User: The target is a bacterial ester cyclase: MSSEPLKMNVRRFIEQGFNRQDMAEFDRYFSPQVVDHALPPGMPAGREGRKRFAQAFFAAFPDIHVHIEDLLAEGDRTVARWSAHGTHQGELMGIPATGKTVNLTGIAIDRFENGQSVEHWEIIDQVGLMQQLGVMPAS

The starting minibinder is: DDEELKKMAEEFLKLLEEHKLDEENAKQLFWFFKKAARQLGADDELLEELEKAFQKFLKKLEKKKKQ

All structures and binding changes here are computed predictions, with nothing measured in the lab.

The first step is L15Y + F32W. Binder L15, in helix 1, touches target V135, while F32, in helix 2, lies against target F53, M93, Q126, L129 and M130. Is predicted binding better afterward, or not?

Advisor: Better, yes, and this variant becomes the incumbent, the best design so far and the base for further edits. Y15 still touches target V135. W32 trades target F53 for F57 and L92 and keeps the rest. Its larger ring may fill this mostly hydrophobic pocket more fully, though either edit could be responsible.

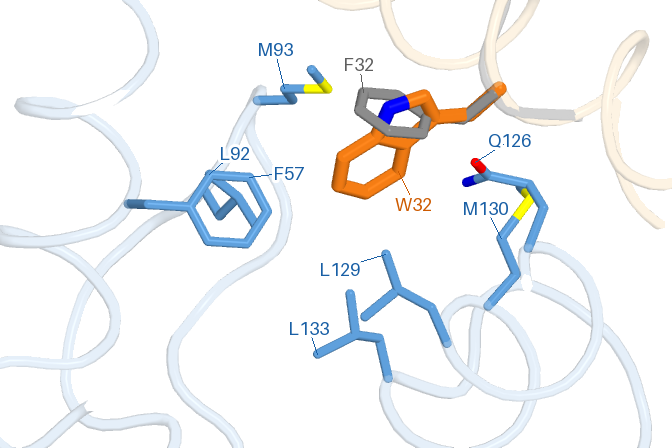
F32W, with the old side chain gray, the new one orange, and target residues including F57, L92, M93 and M130 blue. Here and below, any dashes link polar atoms that lie close in one sampled model; some don't hold up in repeat predictions, and the text doesn't count them.

User: Next is L21I + A53R. Binder L21 sits in a loop against target G94, and A53, in helix 3, has no lasting contact with the target. Can this variant out-bind the incumbent in the predictions?

Advisor: Yes, it can, and both edits carry forward. I21 still meets target G94, R53 stays off the interface, and binder N25 loses its contact with G94. These contacts don't explain the gain.

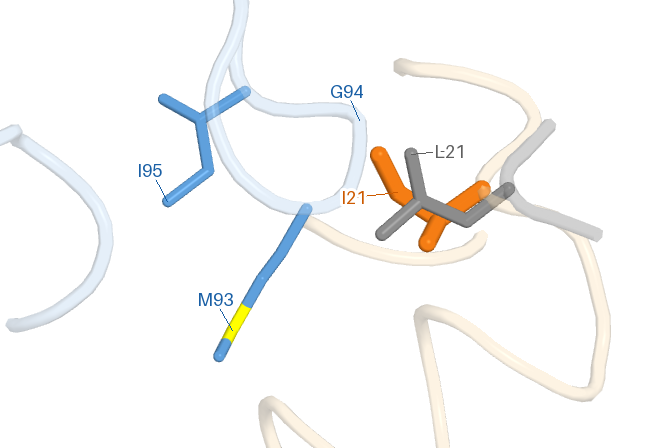
L21I beside target M93, G94 and I95.

User: In binder helix 2, F33 rests on target M130 and M136, and K35 on target Q126. Assess whether F33I + K35L damages modelled binding.

Advisor: It does; modelled binding suffers badly, so the incumbent stays. Both new residues keep the old partners, but binder F12 loses target M130 and binder A36 loses target M136. Replacing a broad ring with a smaller, branched side chain may loosen the packing around these methionines, though losing the lysine could also matter.

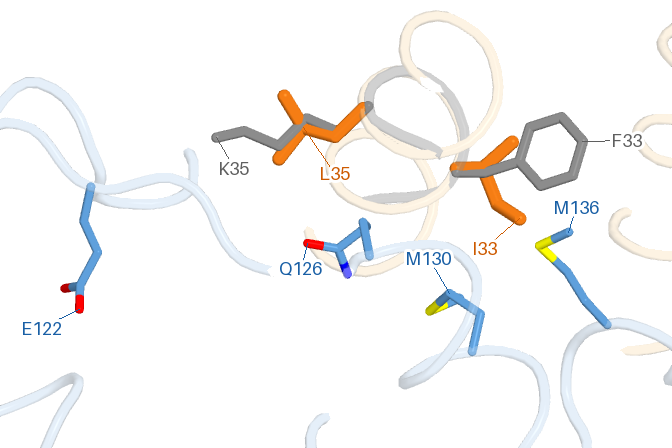
F33I + K35L with target E122, Q126, M130 and M136.

User: In the incumbent, W32 reaches target F53 as well as F57, L92, M93, Q126, L129 and M130. Tell me what W32M does to predicted affinity.

Advisor: It leaves predicted affinity about unchanged, and W32 is retained. M32 holds target M93, Q126, L129 and M130 but gives up F53, F57 and L92. A long, flexible hydrophobic chain apparently fills enough of the pocket.

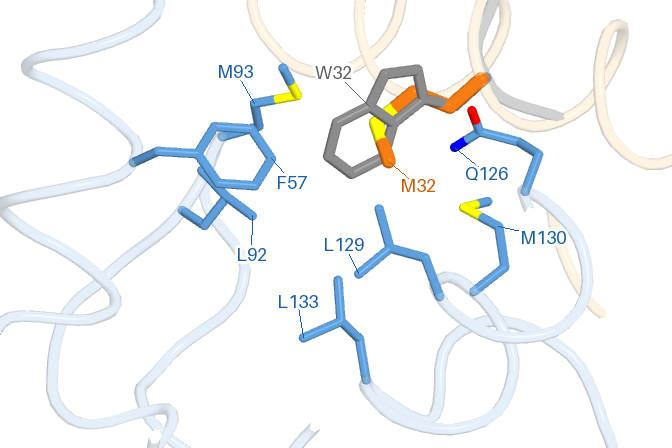
W32M among target F57, L92, M93, Q126, L129 and M130.

User: Binder F12, in helix 1, nestles against target M130 and V135. Determine whether computed binding rises after F12K.

Advisor: No, computed binding falls steeply, and the edit is dropped. K12 hydrogen-bonds to the backbone of target V135, but the ring's packing is gone. Binder H19 also loses target P96, F33 loses target M130, and Q28 loses its hydrogen bond to the backbone of target P41. A polar bond probably cannot repay the cost of putting a charge on this greasy patch.

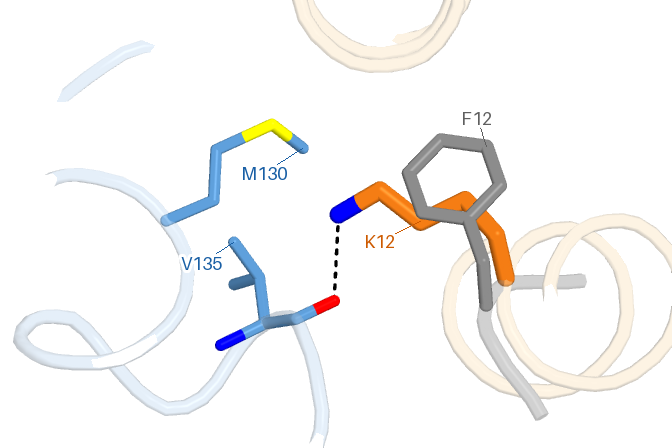
F12K next to target M130 and V135.

User: Binder E11, also in helix 1, only grazes target P137. Is predicted binding better after E11Q, or not?

Advisor: Not better; it is essentially unchanged, so the incumbent stands. Q11 brushes target P137 just as lightly. Glutamine removes the charge while keeping a similar shape, which suggests that the charge matters little here.

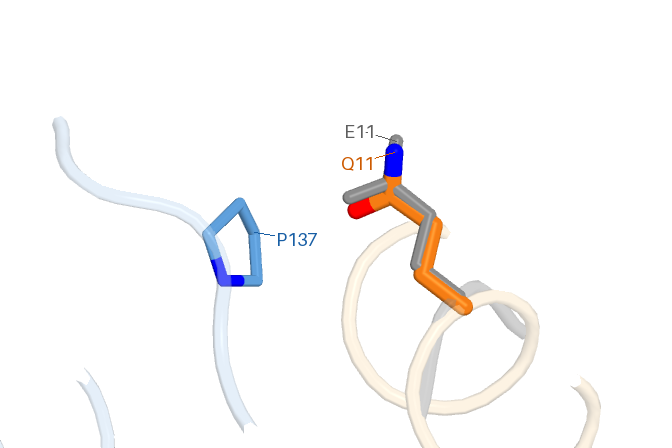
E11Q near target P137.

User: Now L29V + W32T. Binder L29, in helix 2, touches target M93 and I95, and W32 fills the pocket running from target F53 and F57 to M130. Is this variant expected to out-bind the incumbent?

Advisor: No, it falls far short and is set aside. V29 keeps leucine's partners, whereas T32 reaches only target M130. Short, polar threonine probably leaves empty the space that methionine can still fill, although a cost from L29V can't be excluded.

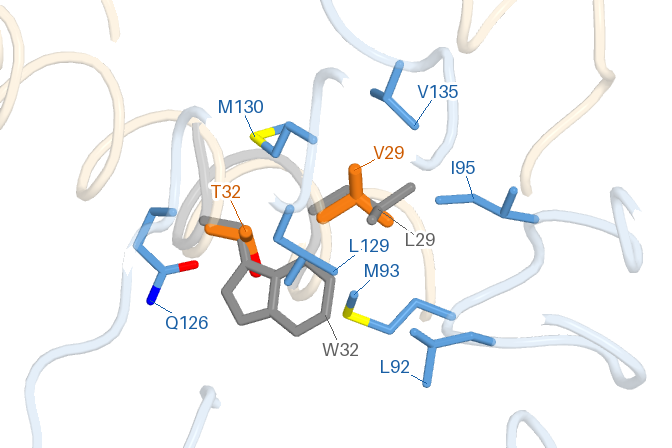
L29V + W32T with target L92, M93, I95, Q126, L129 and M130.

User: Binder K20 is a loop residue with no persistent target contact, and W32 occupies its pocket as before. Assess whether K20N + W32M damages predicted binding.

Advisor: It doesn't; predicted binding is about stable, and neither edit is adopted. N20 forms no lasting contact, and M32 again touches target M93, Q126, L129 and M130. Since W32M alone also ties, K20N looks neutral.

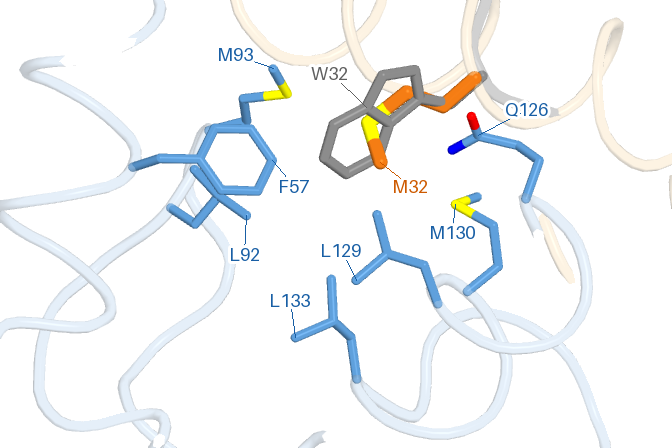
W32M surrounded by target residues including F57, M93, L129 and M130.

User: Binder K60, in helix 3, has no regular partner on the target. Tell me what K60E does to modelled affinity.

Advisor: Modelled affinity stays about where it is, and so does the incumbent. E60 doesn't engage the target either, so the charge reversal is probably too remote to matter.

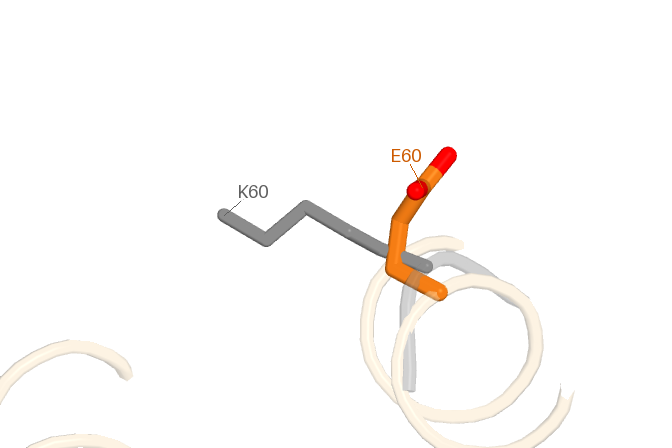
K60E, with no target residue close enough to be drawn.

User: Back to binder E11 and its glancing contact with target P137. Determine whether predicted binding rises after E11Y.

Advisor: Yes, predicted binding rises, and E11Y joins the incumbent. Y11 lies along target V135, M136 and P137, and binder Y15 now also reaches target I95 and G134. This edit comes alone, so it earns the credit. Because glutamine makes no real difference, the benefit likely comes from the ring covering this hydrophobic loop rather than from losing the charge.

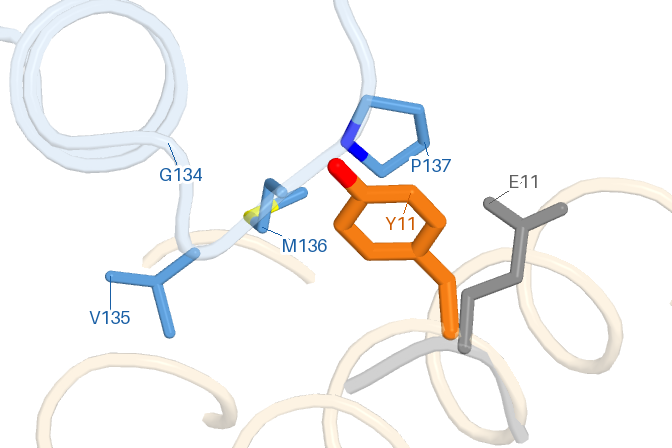
E11Y alongside target G134, V135, M136 and P137.

User: The next step is Y11L + K27L. Binder Y11 covers target V135, M136 and P137, while K27, in helix 2, just skims target P41. Is computed binding better, or not?

Advisor: It's worse, and both edits are discarded. L11 touches only target P137, and L27 remains at the fringe of target P41. Leucine seems to lack the ring's reach, so hydrophobicity alone may not suffice, though K27L could share the blame.

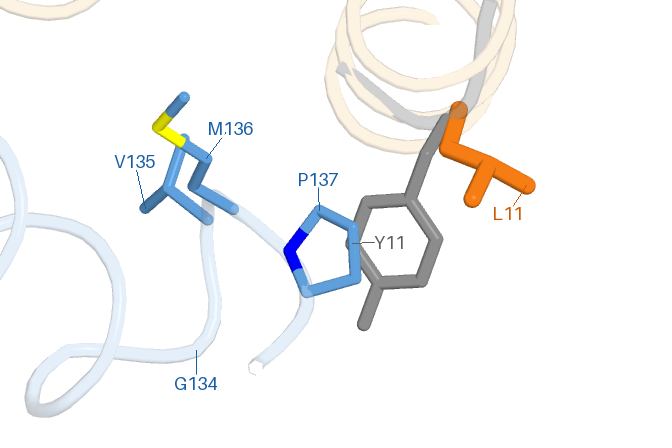
Y11L beside target G134, V135, M136 and P137.

User: Binder Q28, in helix 2, contacts target P40 and M93 and hydrogen-bonds to the backbone of P41. Its neighbor L29 leans on target M93 and I95. Can Q28L + L29R out-bind the incumbent in the predictions?

Advisor: No, it falls far short, and the incumbent holds. The variant can't be placed reliably on the target, so its contacts are unknown. Leucine's side chain cannot make glutamine's hydrogen bond, and arginine brings charge to a nonpolar spot; either could plausibly disrupt the fit.

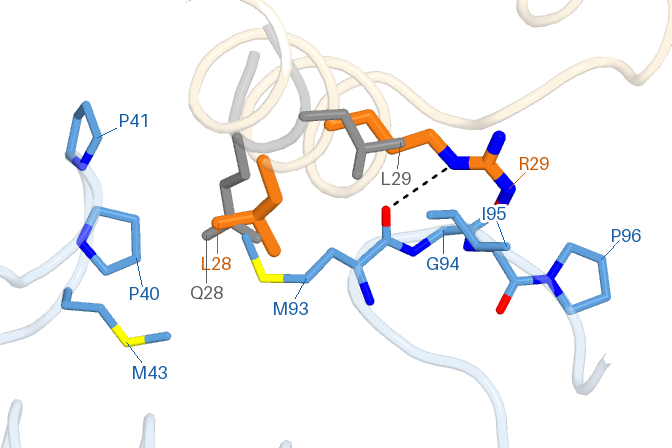
Q28L + L29R with target residues including P40, P41, M93 and I95.

User: Binder Y15 touches target I95, G134 and V135, and I21 touches target G94. Assess whether Y15M + I21Y damages expected binding.

Advisor: It does; expected binding suffers greatly, and neither edit is kept. M15 retains only target V135, while Y21 touches target G94 and I95. Tyrosine at 15 may be valuable for bridging two target loops, or a bulky ring at 21 may strain the binder's own loop. This step can't separate those possibilities.

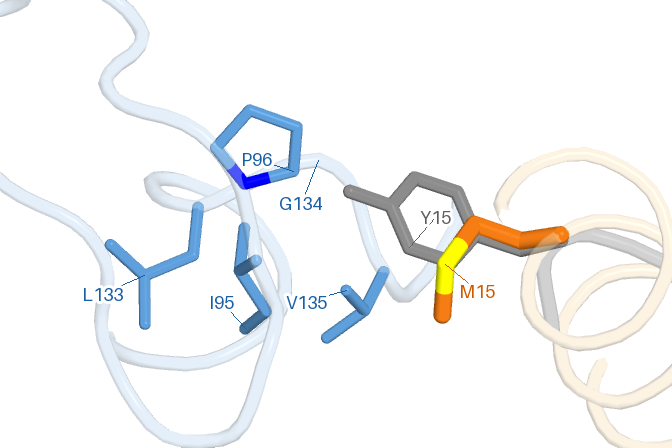
Y15M near target I95, P96, L133, G134 and V135.

User: Binder K6, in helix 1, makes no consistent target contact, and W32 still sits in the pocket lined by target F53, F57 and their neighbors. Tell me what K6F + W32M does to predicted affinity.

Advisor: Predicted affinity is much the same, so the incumbent remains. F6 finds no steady partner, M32 touches target M93, Q126 and M130, and binder F12 loses target V135. Methionine again appears an adequate substitute, and a smaller contact area need not mean a poorer prediction.

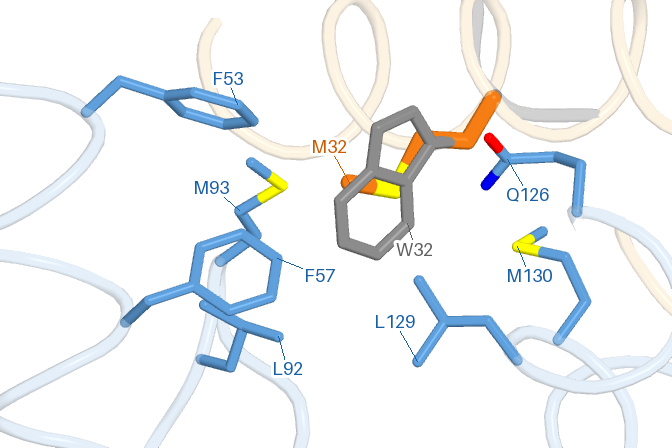
W32M amid target residues including F53, F57, M93, Q126 and M130.

User: Binder F12 rests on target M130 and V135, and W31, in helix 2, spreads across target A38, L39, P40 and P41. Determine whether modelled binding rises after F12V + W31V.

Advisor: No, modelled binding drops sharply, and the pair is rejected. No dependable bound arrangement emerges from which to read contacts. Valine is much smaller than either ring and less favorable in a helix, so lost packing and weaker helices are both plausible causes.

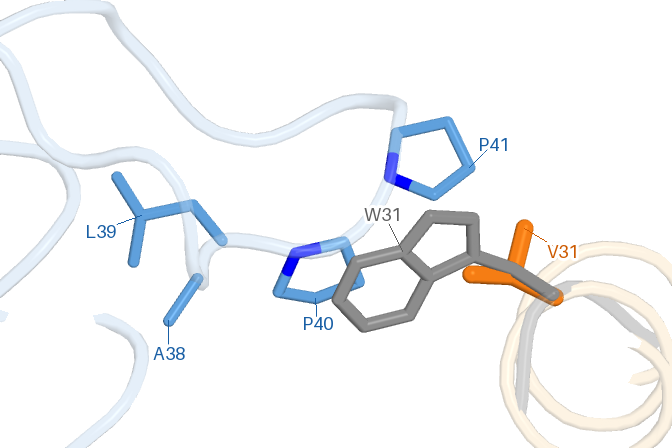
W31V, with the variant laid onto the earlier design's pose, beside target A38, L39, P40 and P41.

User: Now Y11I + L40W. Binder Y11 lies over target V135, M136 and P137, and L40, in helix 2, meets target V127. Is predicted binding better, or not?

Advisor: It's much worse, so nothing carries forward. I11 keeps only target P137, and W40 gains no partner beyond target V127. Binder Y15 loses target G134, and binder A36 loses target M136. Like leucine, isoleucine probably covers too little of the loop, and tryptophan's bulk may add a penalty of its own.

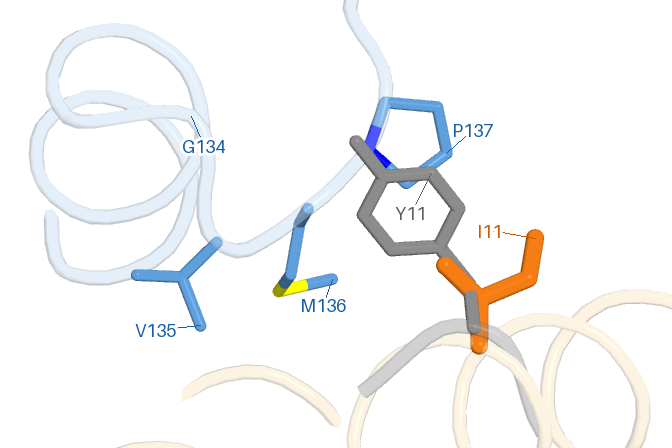
Y11I next to target G134, V135, M136 and P137.

User: Binder I21 sits against target G94, and K35 against target Q126. Is the I21M + K35P variant predicted to out-bind the incumbent?

Advisor: No, it falls short and is dropped. M21 keeps target G94, but P35 hardly reaches target Q126. Among other shifts, binder Q39 loses its hydrogen bond to the backbone of target I124, Y11 gains one to that of target G134, and W32 swaps target F53 for I124. Proline lacks the backbone NH that a helix relies on and may distort helix 2, though its effect isn't isolated.

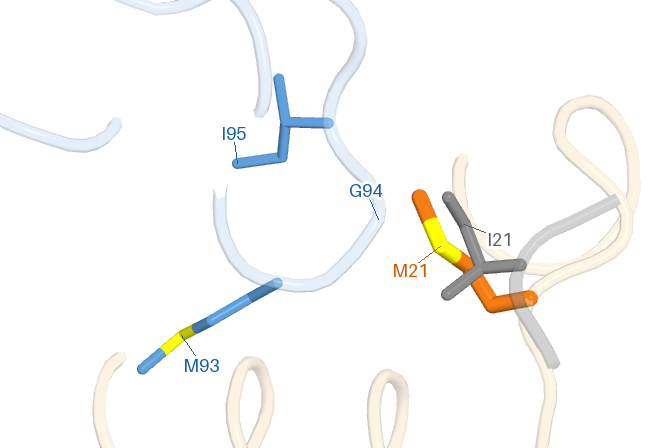
I21M near target M93, G94 and I95.

User: Binder Q28 touches target P40 and M93 and bonds to the P41 backbone, while W31 covers target A38 through P41. Assess whether Q28D + W31V damages computed binding.

Advisor: It does; computed binding suffers severely, and the incumbent stays. The variant's placement is too uncertain to assign contacts. Both edits shorten side chains facing the same proline-rich target loop, and aspartate adds a charge, so the binder may lose its hold there.

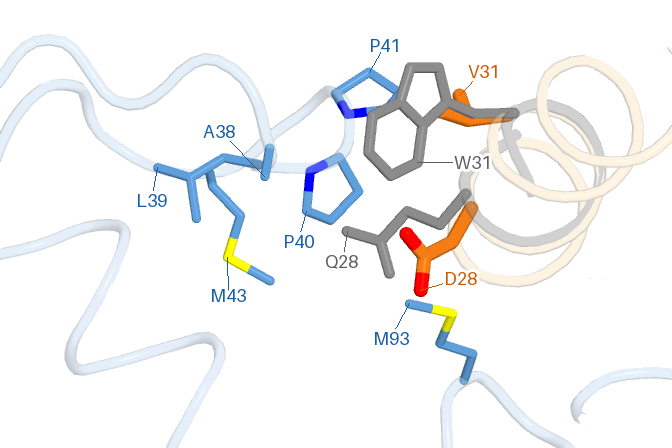
Q28D + W31V, with the variant laid onto the earlier design's pose, near target A38, L39, P40, P41, M43 and M93.

User: Which design is best overall, and what does this target want from a binder?

Advisor: The best carries E11Y + L15Y + L21I + F32W + A53R. It is predicted to bind far better than the start, with a confidently modelled interface.

Its sequence is: DDEELKKMAEYFLKYLEEHKIDEENAKQLFWWFKKAARQLGADDELLEELEKRFQKFLKKLEKKKKQ

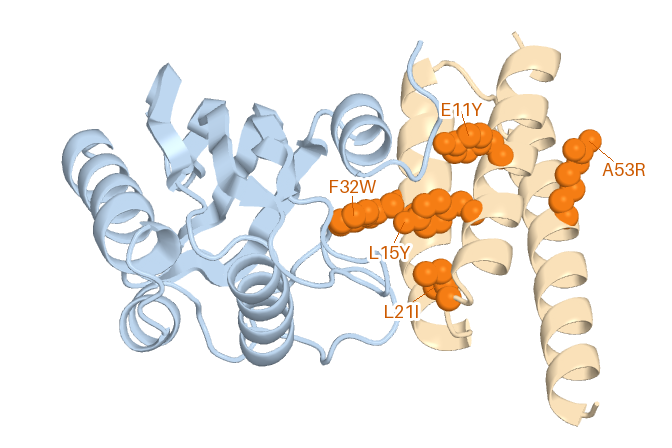
The whole final complex, with the target pale blue, the binder pale orange, and side chains that differ from the start as orange spheres.

The predictions favor a broad hydrophobic face built from binder helices 1 and 2. On helix 1, they favor aromatic rings at 11, 12 and 15, covering the target loop from G134 to P137 along with M130 and I95. Single edits support Y11 and F12, while the evidence for Y15 comes from paired edits.

On helix 2, they favor a large or long nonpolar side chain at 32, either tryptophan or methionine, against target M93, Q126 and M130. Paired edits suggest keeping Q28 and W31 for the target loop around P40 and P41, L29 for target M93 and I95, and F33 for target M130 and M136. Binder Q39 adds hydrogen bonds to the backbone of target I124 and Q126, though no edit tests it.

The predictions argue against charge on the hydrophobic patches, short side chains in place of interface rings, and probably proline within helix 2. They show little response to the edits tried at binder positions 6, 20 and 60, which lie outside the interface.